# Side-chain changes in a nanobody designed against a Hymenobacter DUF6984 protein

A phenylalanine, carried on a loop just after a pair of arginines, marks this site on the target, a DUF6984 family protein from Hymenobacter. All structures and binding effects described here were computed, and none was measured.

Target sequence: MSRPLTAKEHFLVTLLLTGTAYADQLLPCLSEQRVTEMGDGSMGSVQFYPPSVNAERRFGDAVAEVWLKDEDGMSVLVTLLVDQHGQLHELDVWKVDFSPTVNLQIPSCN

Starting nanobody: QVQLVETGGGLVQPGGSLRLSCTASGFIFSKIRMTWYRQAPGKQRELVAVILADGSFANYTDSVRGRFTISRDNTKNMVYLQMNSLKPEDTAVYYCNVKYFDSWGQGTQVTVSS

Modelled complex:
Amino acid sequence: MSRPLTAKEHFLVTLLLTGTAYADQLLPCLSEQRVTEMGDGSMGSVQFYPPSVNAERRFGDAVAEVWLKDEDGMSVLVTLLVDQHGQLHELDVWKVDFSPTVNLQIPSCN
Amino acid sequence: QVQLVETGGGLVQPGGSLRLSCTASGFIFSKIRMTWYRQAPGKQRELVAVILADGSFANYTDSVRGRFTISRDNTKNMVYLQMNSLKPEDTAVYYCNVKYFDSWGQGTQVTVSS
């Protein structure tokens, strides 16, 4: 089941794309993106739903990453990935103790 | 094409040690954090240990903390798992992976029994 990006996810992807070589092509498309949640222990990672008929997608590059804090004070690393064609692939959320993300603290969001 | 090859498993008595190795290719290894997972018979695959891309930070699931050590050598594209004080509950197939990849290596079997 795919869904649109949440406001939090949209902000994070925008933050991670800004200033990168991928920004011009990918920022205008974010509102059309759909994702599926990954079985990552409820840390919050999502995989971008493929928008085209080309079925085989592989990891291409790690675009950018940012360190954030979860509500419980644990560090969380958020990484944006593109596939081999430069299209959005995954927003990876890794909490350093592997526990579920409670409420990821996002700087200067609303 | 990402390839991940796990080696170093074997049969060991309780209290023994093993060192697992993982050779990685097909991506820029030094940009990617690496994880060891394990899967015991009849159980779901579980996280064991993780190490950041530059090796500056590592962490472990509670059941192995203090006994296992993850390390990496970015010049050789290798990640390691030193397993000390092994227990029968550590018996599993061990895999290295990057969470982003949808395919897995064959894994390496670790069996701890007397």
């Amino acid at each position: 089941m795919s869904r649109p990006l949440t406001a939090k996810e949209h902000f994070l992807v925008t933050l991670l794309l800004t200033g990168t070589a991928y920004a011009d092509q990918l920022l205008p498309c974010l509102s059309e993106q759909r994702v599926t949640e990954m079985g990552d222990g409820s840390m919050g990672s999502v995989q971008f739903y493929p928008p085209s008929v080309n079925a085989e997608r592989r990891f291409g590059d790690a675009v950018a990453e940012v360190w954030l804090k979860d509500e419980d004070g644990m560090s969380v690393l958020v990484t944006l990935l593109v596939d081999q064609h430069g299209q959005l692939h995954e927003l990876d959320v890794w909490k350093v103790d592997f526990s579920p993300t409670v409420n990821l603290q996002i700087p200067s969001c609303n | 094409q990402v390839q991940l090859v796990e080696t170093g498993g074997g049969l060991v008595q309780p209290g023994g040690s093993l060192r697992l190795s993982c050779t990685a290719s097909g991506f820029i290894f030094s940009k990617i954090r690496m994880t060891w997972y394990r899967q015991a018979p009849g159980k779901q695959r579980e996280l064991v240990a993780v190490i950041l891309a530059d090796g500056s930070f590592a962490n472990y699931t509670d059941s192995v903390r203090g006994r296992f050590t993850i390390s990496r050598d970015n010049t050789k594209n290798m990640v390691y798992l030193q397993m000390n004080s092994l227990k029968p509950e550590d018996t599993a197939v061990y895999y290295c992976n990057v969470k982003y990849f949808d395919s897995w290596g064959q894994g390496t079997q670790v069996t701890v029994s007397s």

Numbering is sequential along each chain and follows no antibody scheme. The target's loop phenylalanine, Phe59, lay near strands bearing Trp67, Asp92 and Trp94. Each variant was built on and compared with the reference, the best design up to that point.

## 1. p.Ile32Val + p.Asn59Tyr + p.Phe101Asp

These changes, in CDR1, CDR2 and CDR3 respectively, came out ahead in the prediction and became the reference. Val32 retained isoleucine's contact with target Phe59. Tyr59 traded asparagine's hydrogen bond to the target Val96 backbone for packing against target Asp97 and Phe98. Asp101 only grazed target Arg58 and Phe59, whereas phenylalanine had rested on the latter. Binder Lys99 switched a salt bridge from target Asp40 to Glu90, and binder Tyr100 gained hydrogen bonds to target His89 and Asp92. No single change could be credited.

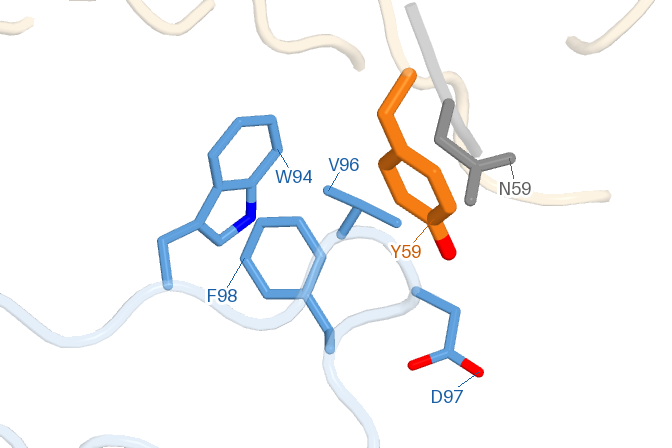
The p.Asn59Tyr change beside target Trp94, Val96, Asp97 and Phe98, with the old side chain gray, the new one orange and target residues blue. In every panel, a dashed line is a polar contact in that particular model; a bond that most other predictions lack is treated as absent in the text.

## 2. p.Lys31Tyr + p.Val50Arg + p.Phe57Val

This CDR1 and CDR2 combination came out far behind in the prediction, with no reliable binding geometry. In the reference, Lys31 paired with target Asp61, while Val50 and Phe57 covered target Trp94. Losing the charge pair or disrupting that hydrophobic cover could each have been responsible.

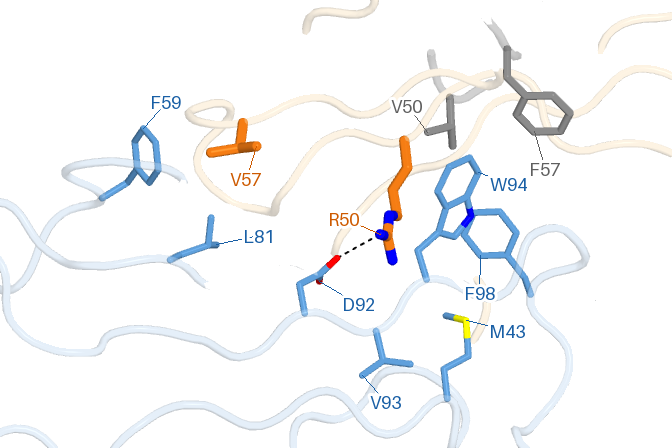
The p.Val50Arg + p.Phe57Val changes, with target residues including Asp92, Trp94 and Phe98.

## 3. p.Tyr59Met

Methionine at this CDR2 position came out far ahead in the prediction and was carried forward. It kept tyrosine's contact with target Asp97 but not with Phe98. Elsewhere, binder Val2 reached target Phe59, and binder Lys31 touched target Ala62 and hydrogen-bonded to its backbone. The flexible side chain may have let the whole nanobody settle better.

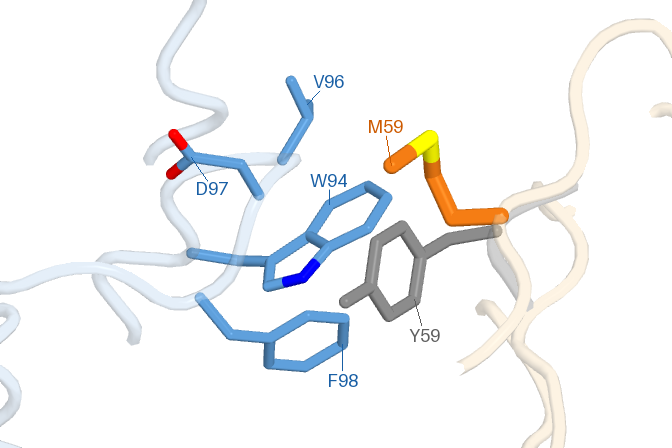
The p.Tyr59Met change beside target Trp94, Val96, Asp97 and Phe98.

## 4. p.Lys31Asn

The prediction put this CDR1 change far behind. Lysine had formed a salt bridge with target Asp61 and reached target Ala62, whereas asparagine only hydrogen-bonded to Asp61. Both length and positive charge probably mattered.

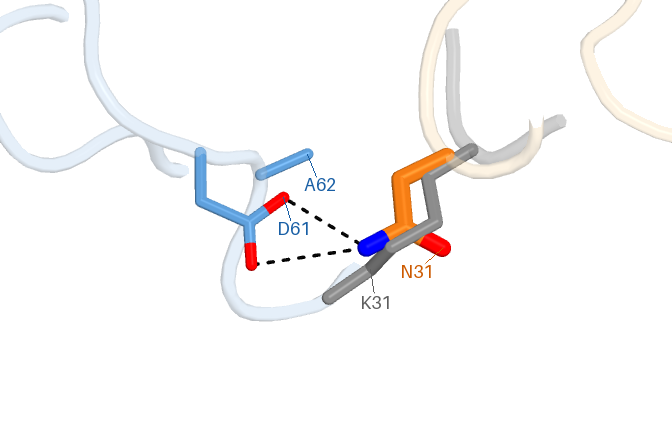
The p.Lys31Asn change beside target Asp61 and Ala62.

## 5. p.Phe27Gln

Glutamine at this CDR1 position came out far behind in the prediction. Phe27 had leaned against target Phe59, but Gln27 made no lasting contact, and binder Val2 also left that ring. A polar amide was presumably a poor substitute for aromatic packing.

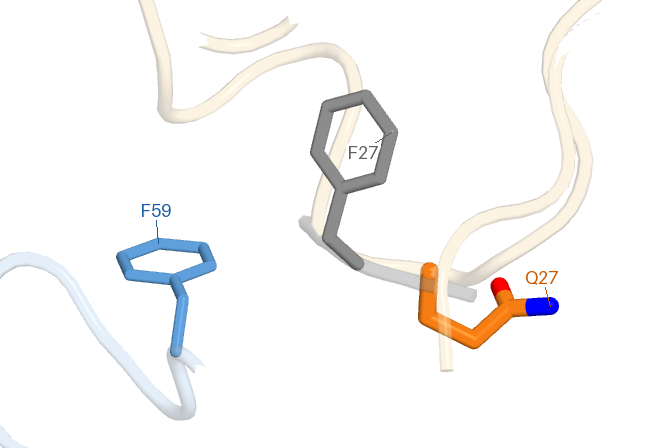
The p.Phe27Gln change beside target Phe59.

## 6. p.Asp102Glu

Lengthening this CDR3 acid left the variant far behind in the prediction. Asp102 had lain against target Glu56 and Arg57, engaging the arginine through backbone hydrogen bonds and a salt bridge. Glu102 held none of these despite its identical charge, suggesting that precise reach mattered.

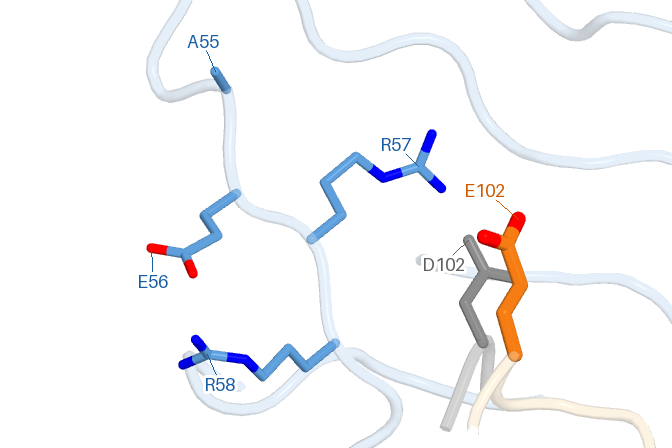
The p.Asp102Glu change beside target Ala55, Glu56, Arg57 and Arg58.

## 7. p.Lys99Leu

This CDR3 variant came out far behind in the prediction and could not be placed reliably on the target. Lys99 had bridged target Glu90 and Asp92 and hydrogen-bonded to target Ser45 and Arg57. Leucine probably left the acidic patch without a countercharge.

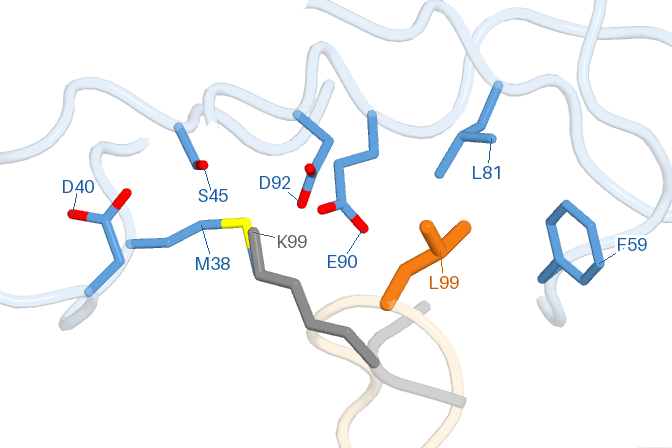
The p.Lys99Leu change, with target residues including Ser45, Glu90 and Asp92.

## 8. p.Tyr100His

In the prediction, histidine at this CDR3 position came out far behind. It retained tyrosine's packing against target Phe59, Leu81, Glu90 and Asp92, but its side-chain hydrogen bond went to Glu90 instead of Asp92. Binder Val2 and Lys31 also lost contacts. The smaller ring may have fitted less snugly, although the local differences only partly explained the drop.

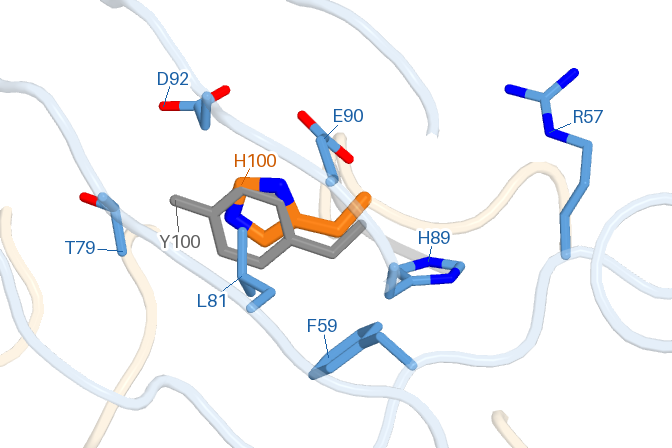
The p.Tyr100His change, with target residues including Phe59, Leu81, Glu90 and Asp92.

## 9. p.Leu52Phe

This CDR2 change fell far behind in the prediction, leaving the binding geometry uncertain. Leu52 had sat against target Trp67 and Trp94, where a rigid phenyl ring may have been too bulky.

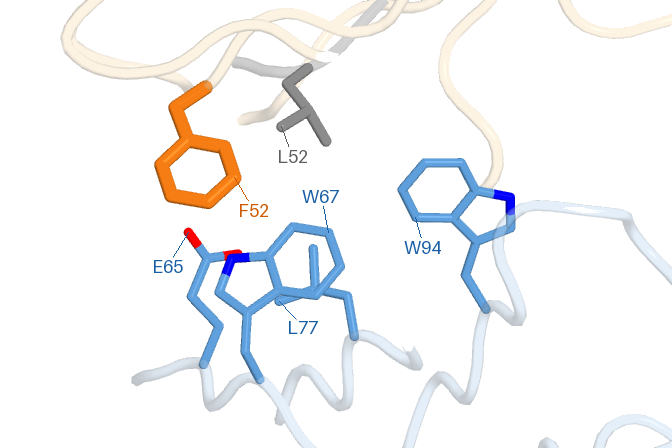
The p.Leu52Phe change, with target residues including Trp67, Leu77 and Trp94.

## 10. p.Asp101Met

Methionine at this CDR3 position came out far behind in the prediction, and no dependable arrangement emerged. In the reference, Asp101 had by now acquired a salt bridge with target Arg58 and a hydrogen bond to the target Phe59 backbone. A neutral thioether was unlikely to replace either.

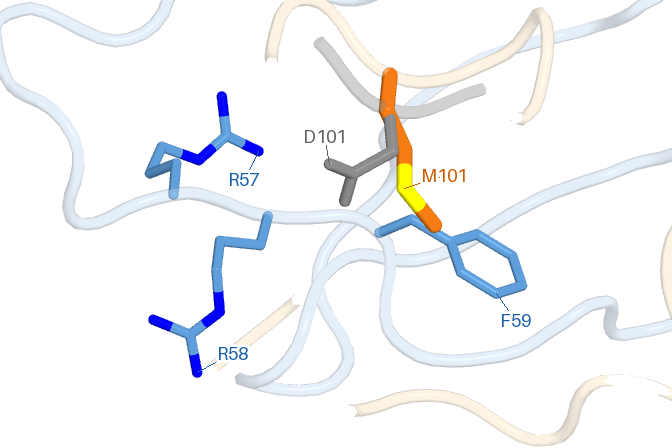
The p.Asp101Met change beside target Arg57, Arg58 and Phe59.

## 11. p.Asp102Ser

The prediction placed this CDR3 variant far behind. Serine sustained none of aspartate's contacts with target Glu56 and Arg57, even the bond between backbones. The carboxylate may have helped hold the two main chains together.

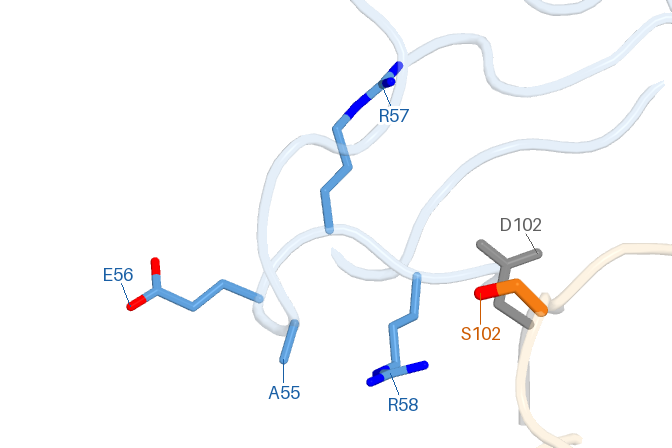
The p.Asp102Ser change beside target Ala55, Glu56, Arg57 and Arg58.

## 12. p.Leu52Thr

Threonine at this CDR2 position came out ahead in the prediction and joined the reference. Like leucine, it touched target Trp67 and Trp94. Binder Met59 now reached Trp94 too, while target Arg57 lost its salt bridge with binder Asp102 and its hydrogen bond to the binder Lys99 backbone. These shifts did not clearly explain the gain, but the phenylalanine result also suggested that a compact residue suited the space.

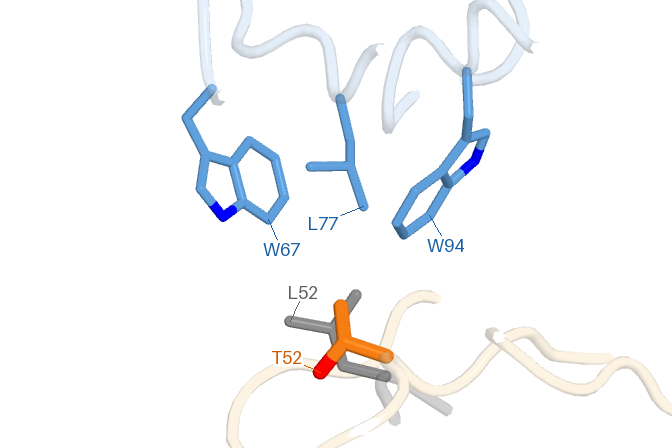
The p.Leu52Thr change beside target Trp67, Leu77 and Trp94.

## 13. p.Asp101Leu

This CDR3 change came out far behind in the prediction. Leucine still touched target Phe59 but lost aspartate's hydrogen bond to its backbone and the salt bridge with target Arg58. Hydrophobic contact apparently could not compensate.

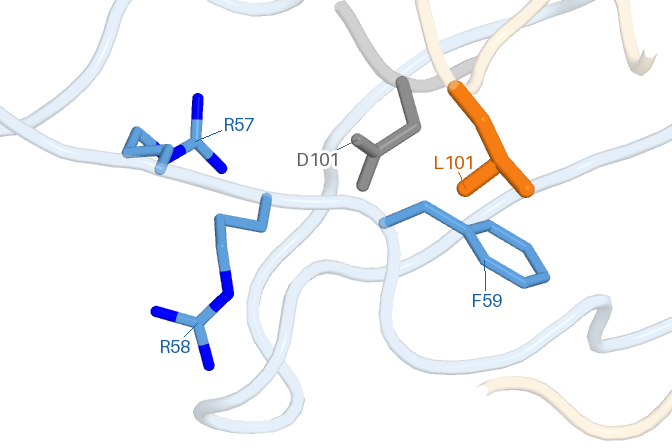
The p.Asp101Leu change beside target Arg57, Arg58 and Phe59.

## 14. p.Asp101Gln

With glutamine at the same position, the variant came out far behind in the prediction. Contact with target Arg58 and the hydrogen bond to the target Phe59 backbone survived, but the salt bridge and packing against Phe59 did not. Aspartate's charge, perhaps with its shortness, therefore seemed important.

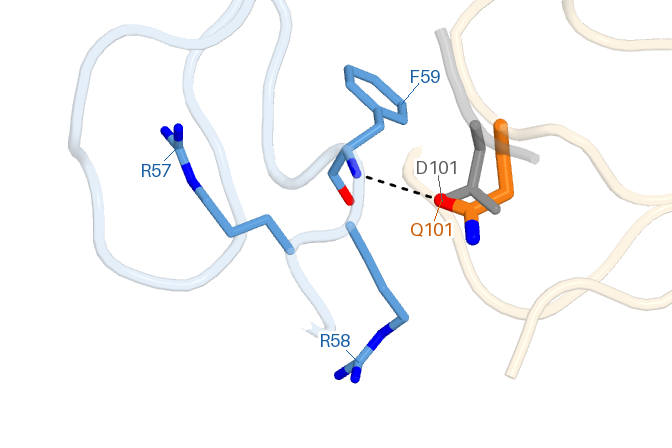
The p.Asp101Gln change beside target Arg57, Arg58 and Phe59.

## 15. p.Phe27Asp

Aspartate at this CDR1 position came out behind in the prediction. It lost phenylalanine's contact with target Phe59 and found no stable partner. Binder Ile28 moved against that ring, possibly softening the loss of aromatic packing.

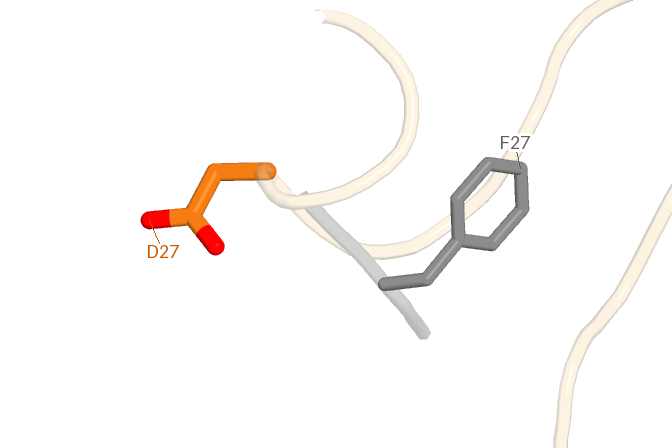
The p.Phe27Asp change, with the old binder laid onto the new pose and no target residue near enough to draw.

## 16. p.Asp102Phe

This CDR3 variant came out far behind in the prediction. Phenylalanine touched target Met38 but abandoned aspartate's contacts with target Glu56 and Arg57. The new hydrophobic contact was apparently a poor exchange for hydrogen bonds to the loop backbone.

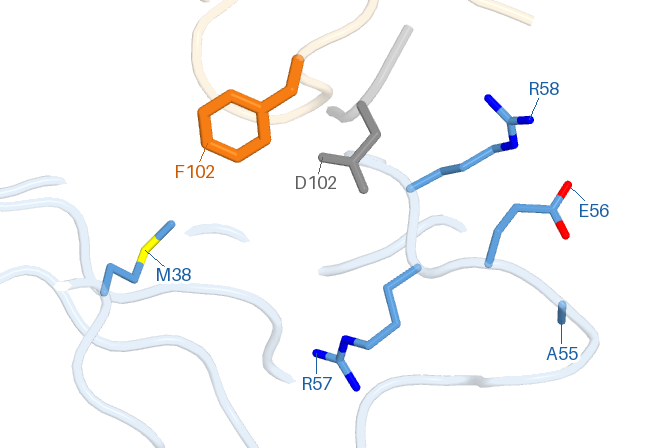
The p.Asp102Phe change, with target residues including Met38, Glu56 and Arg57.

## 17. p.Val98Thr

The prediction put threonine at this CDR3 position far behind. Val98 had rested against target Phe59, whereas the similarly shaped Thr98 made no persistent contact. Replacing a methyl with a hydroxyl probably disturbed the nonpolar lining around that ring.

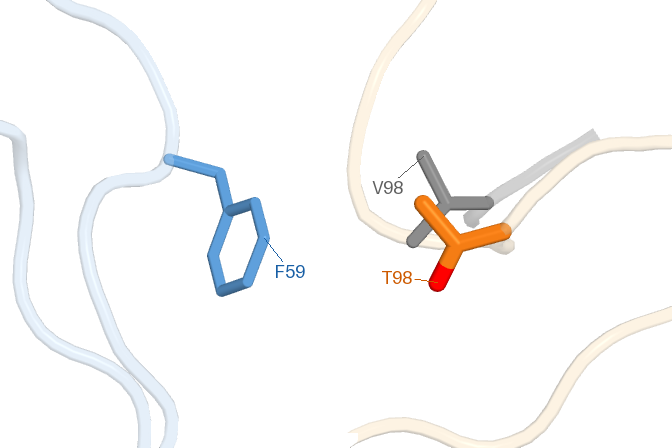
The p.Val98Thr change beside target Phe59.

## 18. p.Lys31Gln + p.Val50Gly + p.Tyr100Ser

Together, these changes in CDR1, CDR2 and CDR3 came out far behind in the prediction. Gln31 only brushed target Asp61 and Ala62, without lysine's salt bridge. Gly50 gave up valine's contact with target Phe98 and scarcely reached Trp94. Ser100 merely grazed target His89 and Glu90, losing tyrosine's broad packing. Each loss could have contributed.

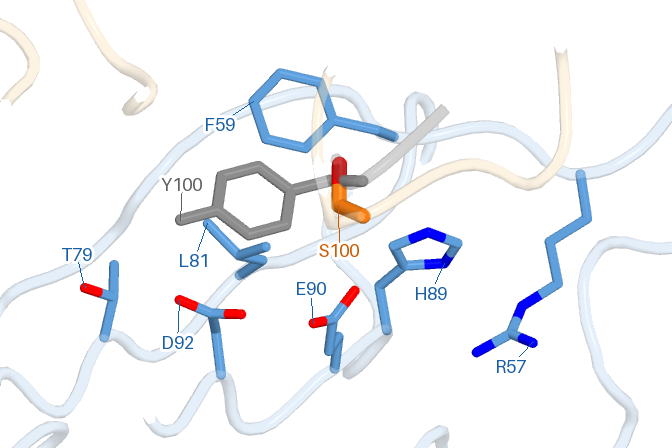
The p.Tyr100Ser change, with target residues including Phe59, Leu81, His89 and Glu90.

## Final design

Variant 12 was the best overall. It carried p.Ile32Val + p.Leu52Thr + p.Asn59Met + p.Phe101Asp and came out far ahead of the start in the prediction, with a confidently modelled interface.

Final sequence: QVQLVETGGGLVQPGGSLRLSCTASGFIFSKVRMTWYRQAPGKQRELVAVITADGSFAMYTDSVRGRFTISRDNTKNMVYLQMNSLKPEDTAVYYCNVKYDDSWGQGTQVTVSS

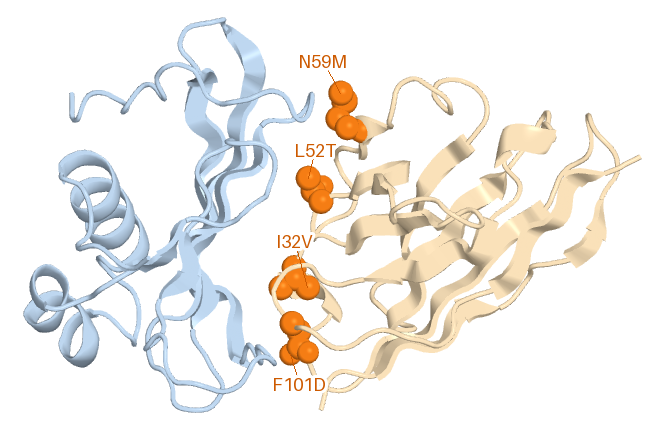
The whole final complex, with the target pale blue, the binder pale orange and side chains that differ from the start as orange spheres.

## What the predictions favored at this site

The predictions favored a hydrophobic enclosure for target Phe59, built from binder Val2, Phe27, Val32, Val98 and Tyr100. Around it, they favored matched charges: binder Lys31 for target Asp61, Lys99 for target Glu90 and Asp92, and Asp101 for target Arg58. Binder position 102 did best as aspartate, bonded to the target Arg57 backbone.

Near target Trp67 and Trp94, compact threonine was preferred at binder position 52 and flexible methionine at 59. Binder Arg33, Leu47, Val50 and Phe57 completed the surface over target Trp94 and Phe98, but were never changed individually.

The predictions argued against polar residues at binder positions 27 and 98, a bulky ring at 52, and neutral replacements at 31, 99, 101 and 102. Even the conservative-looking p.Asp102Glu and p.Tyr100His were strongly disfavored, suggesting that this site required the right length and shape as well as the right chemistry.